# Mutating a minibinder against a methyltransferase DNA-binding domain

The target is a Lactobacillales protein containing a methylated-DNA-[protein]-cysteine S-methyltransferase DNA-binding domain. Its binding site spans several helices and adjoining loops, where arginines and lysines lie alongside nonpolar patches.

Target sequence: MAEITENTKKILEVILNLKEGQVMSYRDVGALAGLPNGARQVSRILHSMSKKYELPWWRVVRSDRTIGLPEPAKSEQMELLKKEGISFTAQGKIIIEDELL

Starting minibinder, 92 residues: SEEALREAKAELREHIREIQELLRELGGADPALASEARVFVPILEWELSGGDADGDEDDEAVNAVIASEEFRQFVREAVRDLMRRLREAIAQ

All structures here were computed, and each effect on binding reflects a prediction model's assessment of the interface, not a measurement. Every trial was built on and compared with the working design, the best variant up to that point.

## Trial 1: D54L

The loop mutation D54L lowered predicted affinity and was not kept. The binder's aspartate had nestled among target R27, A39, R62 and S63, hydrogen bonding to both the side chain and backbone of S63. Leucine's side chain cannot make such bonds, a plausible cause, although the mutant could not be placed reliably enough to read its contacts.

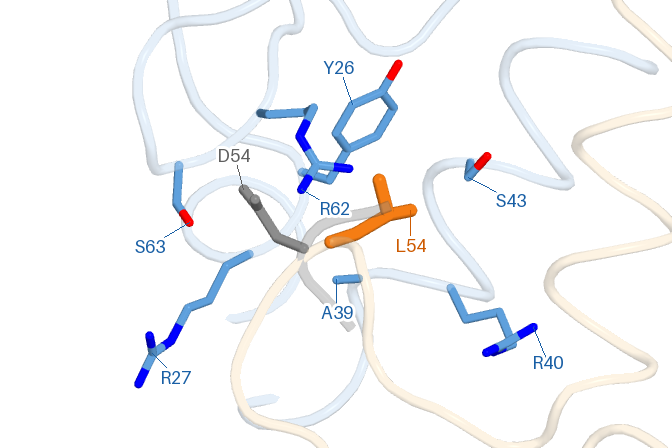
D54L, with the old side chain in gray, the new in orange, and target residues including R27, R62 and S63 in blue. Here and below, any dashes link polar atoms that lie close in one sampled model; the text counts only contacts that most of the models share.

## Trial 2: P42A and F74G

With P42A in helix 2 and F74G in helix 4, predicted affinity was much higher, and both entered the working design. Binder position 42 only grazed target P70, E71 and P72, before and after. Binder F74 had rested against target I4, M49 and K52, whereas glycine just brushed target S48. Elsewhere, binder V39 gained contact with target P72.

Removing proline may have relaxed the helix, or removing the ring may have let the binder settle differently. Neither mutation was tested alone.

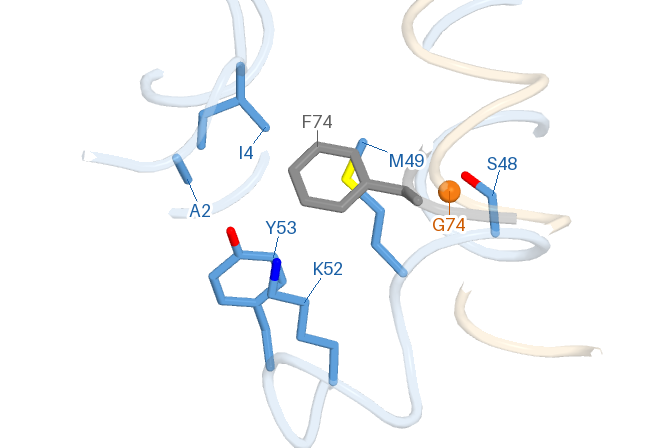
F74G, with target I4, S48, M49 and K52.

## Trial 3: S35R

S35R, in helix 2, outperformed the working design in silico by a wide margin and was carried forward. Serine had made no consistent contact, while the longer, positively charged arginine formed a salt bridge with target E76. Pairing with this acidic residue on a largely basic site probably explains the gain.

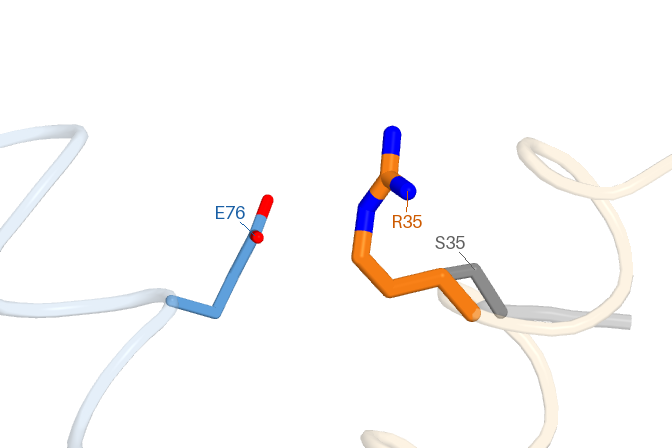
S35R, with target E76.

## Trial 4: V65H and G74I

Combining V65H in helix 3 with G74I in helix 4 sharply lowered predicted affinity, so both were dropped. Histidine kept valine's contact with target Q41 and added R44, while isoleucine pressed against target S48 and M49, where glycine had hardly reached. The extra bulk may have disturbed the fit, since binder I43 lost contact with target A73, but the two effects could not be separated.

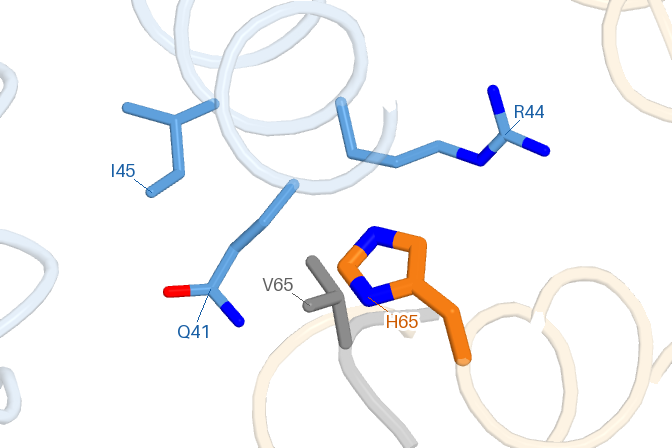
V65H, with target Q41, R44 and I45.

## Trial 5: E57M

The loop mutation E57M greatly underperformed in silico and was discarded. Glutamate had lain against target G38, R40 and Q41 and hydrogen bonded to the target backbone at A39, R40 and Q41. Methionine only skimmed R40. A carboxylate suits the exposed backbone amides at the start of a helix, and a nonpolar side chain probably could not fill that role.

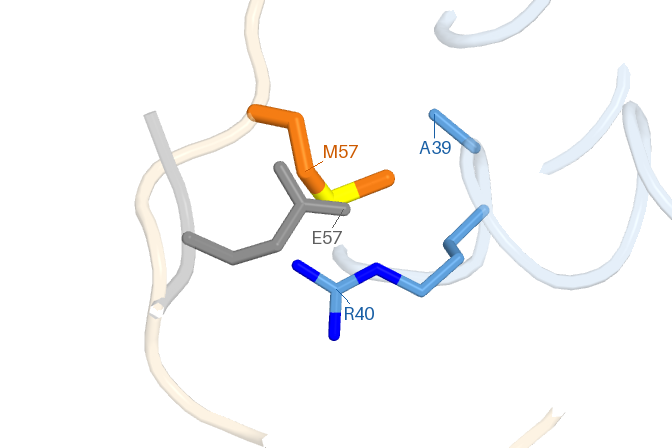
E57M, with target A39 and R40 and the old binder laid onto the new pose.

## Trial 6: R38I

Predicted affinity was much lower with R38I in helix 2, so arginine stayed. Both side chains made only glancing contact with target P72, which does not explain the result. Farther along the helix, binder W46 lost its hydrogen bond to the backbone of target G68, suggesting an indirect effect.

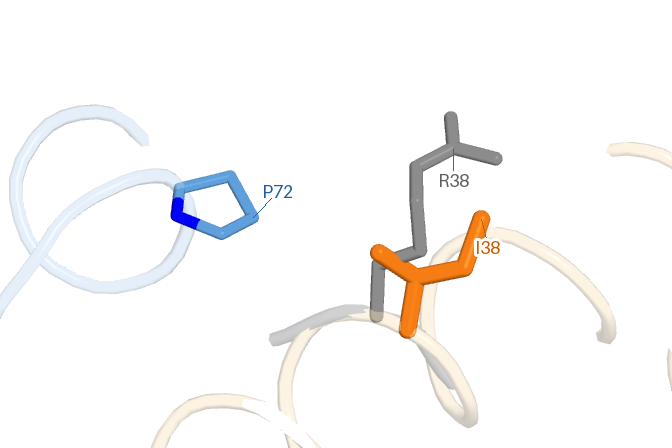
R38I, with target P72.

## Trial 7: F71L and E77D

The helix 4 pair F71L and E77D underperformed in silico and was set aside. Phenylalanine had contacted target R44 and S48; leucine kept R44 but traded S48 for I45. At binder position 77, the shorter aspartate lost glutamate's contact with target K52. Either loss of reach could have mattered.

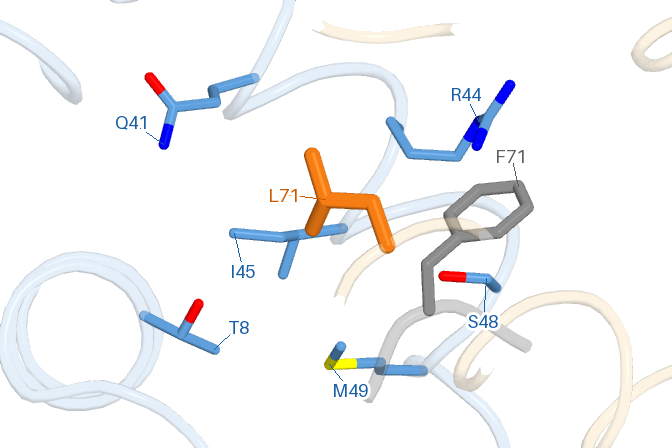
F71L, with target R44, I45 and S48.

## Trial 8: V62T

V62T, in helix 3, gave far lower predicted affinity and was not adopted. Valine had sat against target R40 and R44, whereas threonine retained only R40. The two are similar in shape, but threonine swaps a methyl for a hydroxyl, which probably made a poorer partner for the arginines' hydrocarbon stems.

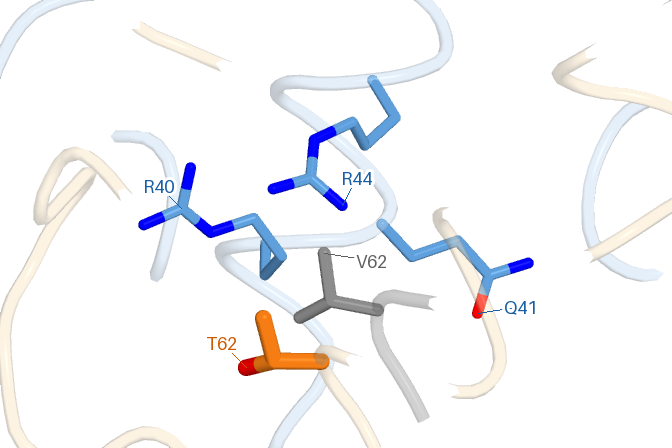
V62T, with target R40, Q41 and R44.

## Trial 9: G51Q

With G51Q in the loop, the binder underperformed in silico, and glycine was retained. Its backbone had hydrogen bonded to target R44, while glutamine made no lasting contact. Glycine can adopt backbone angles that strain other residues, so the mutation may have reshaped the loop.

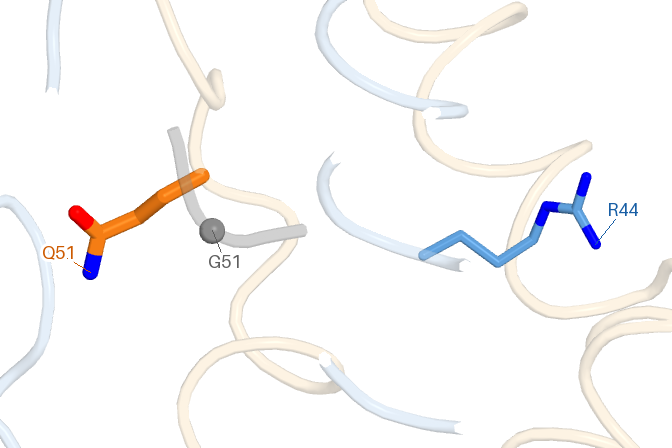
G51Q, with target R44.

## Trial 10: D59L

D59L, in helix 3, lowered predicted affinity substantially and was rejected. Aspartate had formed a salt bridge with target R40, and leucine found no steady partner. Losing a negative charge beside this basic stretch of the target is the likeliest explanation.

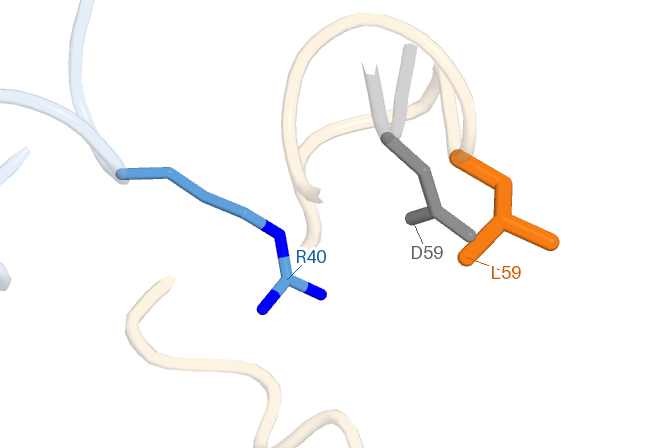
D59L, with target R40.

## Trial 11: F71L

On its own, F71L underperformed the working design in silico and was not kept. Leucine again contacted target R44 and I45 in place of R44 and S48, suggesting that the broad aromatic ring fitted this helix face better. E77D was therefore not needed to produce a loss in trial 7, though its own effect remained unknown.

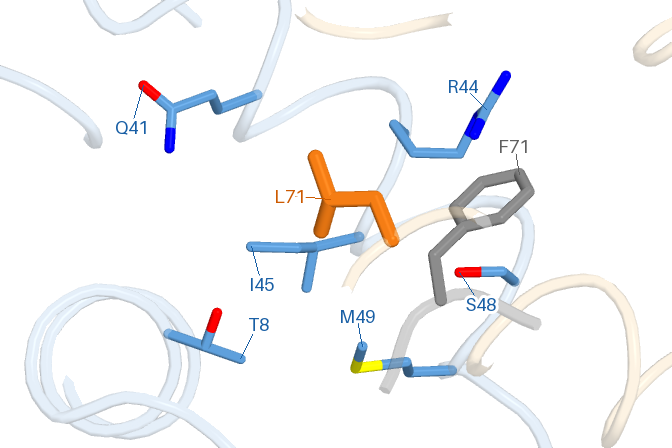
F71L, with target Q41, R44, I45 and S48.

## Trial 12: E77K and R85W

Predicted affinity was lower with E77K and R85W in helix 4, and neither was retained. Binder E77 had touched target K52, and binder R85 had sat near the like-charged target K51. Neither replacement engaged the target consistently, and binder D81 lost a salt bridge with K51. Reversing the charge at 77 may have outweighed any relief of repulsion at 85, but the pair left this unresolved.

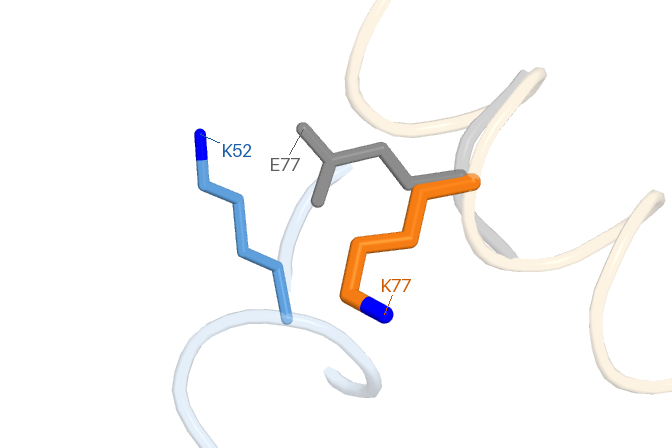
E77K, with target K52.

## Trial 13: W46R and D59Y

W46R in helix 2 and D59Y in helix 3 together underperformed heavily in silico, leaving the working design unchanged. Tryptophan had covered target S43, G68, L69 and P70; arginine preserved only the P70 contact and the hydrogen bond to the G68 backbone. Tyrosine forfeited the salt bridge with target R40. Because replacing binder D59 had been costly alone, the decline could not be assigned specifically to W46R.

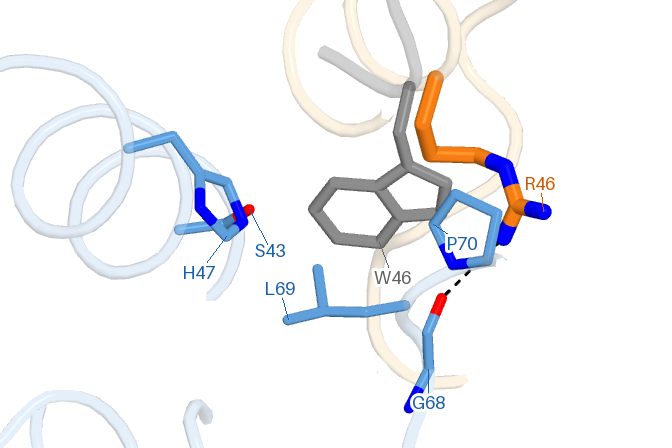
W46R, with target S43, G68, L69 and P70.

## Trial 14: V75I

V75I, in helix 4, left predicted affinity about the same, and valine stayed. Both residues leaned against target S48. The extra carbon was apparently accommodated without reaching a new partner.

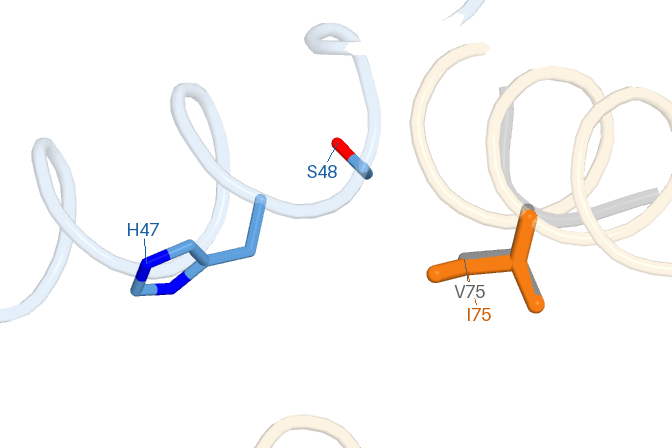
V75I, with target H47 and S48.

## Trial 15: E57W

Predicted affinity was far lower with the loop mutation E57W, which was discarded. Tryptophan lay against target A39 and R40 but reproduced none of glutamate's hydrogen bonds. Together with E57M, this suggested that nonpolar contact could not replace bonding to the target backbone here.

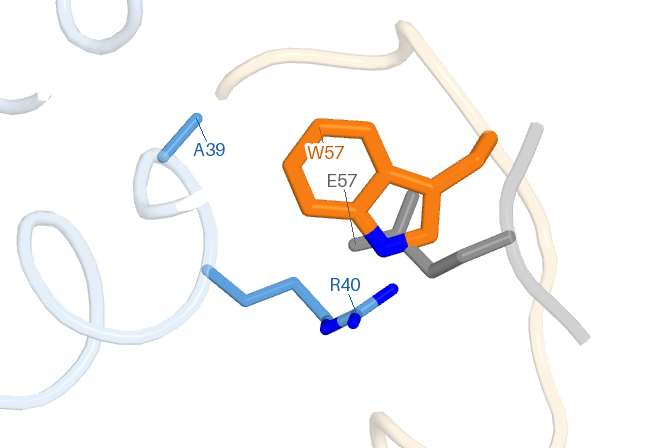
E57W, with target A39 and R40 and the old binder overlaid on the new pose.

## Trial 16: E47I

E47I, in helix 2, outperformed the working design in silico and was adopted. Glutamate had contacted target R44 and H47, with a hydrogen bond from its backbone to R44. Isoleucine kept only the packing against R44, so the contacts offer no clear reason for the gain. Glutamate had formed no salt bridge in the working design, and a nonpolar side chain may have been easier to bury against the arginine's stem.

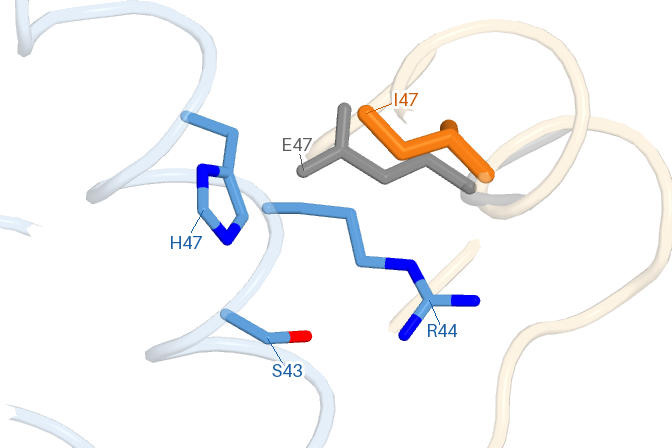
E47I, with target S43, R44 and H47.

## The design with S35R, P42A, E47I and F74G

The best design overall carried these four mutations. Its predicted affinity was much higher than that of the start, and its interface was modelled with confidence.

Final sequence: SEEALREAKAELREHIREIQELLRELGGADPALAREARVFVAILEWILSGGDADGDEDDEAVNAVIASEEFRQGVREAVRDLMRRLREAIAQ

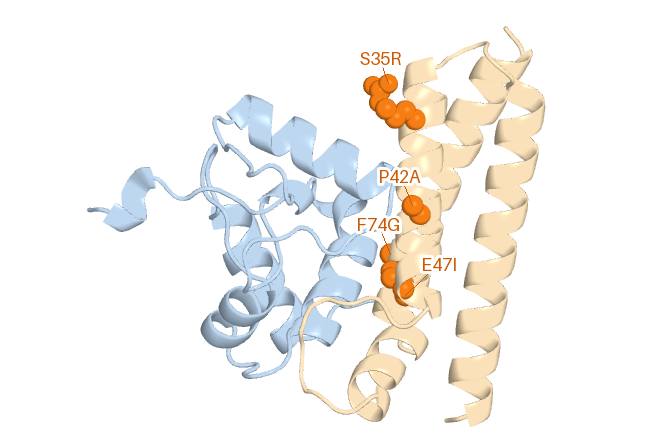
The final complex, with the target in pale blue, the binder in pale orange and side chains that differ from the start as orange spheres.

## What this target wants from a binder

The predictions favored well-placed polar groups on the binder: D54 bonding to target S63, E57 to the target backbone from A39 to Q41, D59 pairing with target R40, and R35 with target E76. Glycine was preferred to glutamine at binder position 51, where the backbone met target R44.

They also favored nonpolar side chains around target R44, supplied by binder I47, V62 and the aromatic F71, so a basic residue did not always call for an acidic partner. Binder V39, I43 and W46 covered the target region from L69 to A73, though none was varied alone. Small residues at binder positions 42 and 74 were supported only as a pair.

The binder changes to avoid, by these predictions, were hydrophobic replacements at 54, 57 or 59, a hydroxyl at 62, leucine at 71, and added bulk at 65 and 74 together. Even R38, which scarcely met the target, was better kept than exchanged for isoleucine.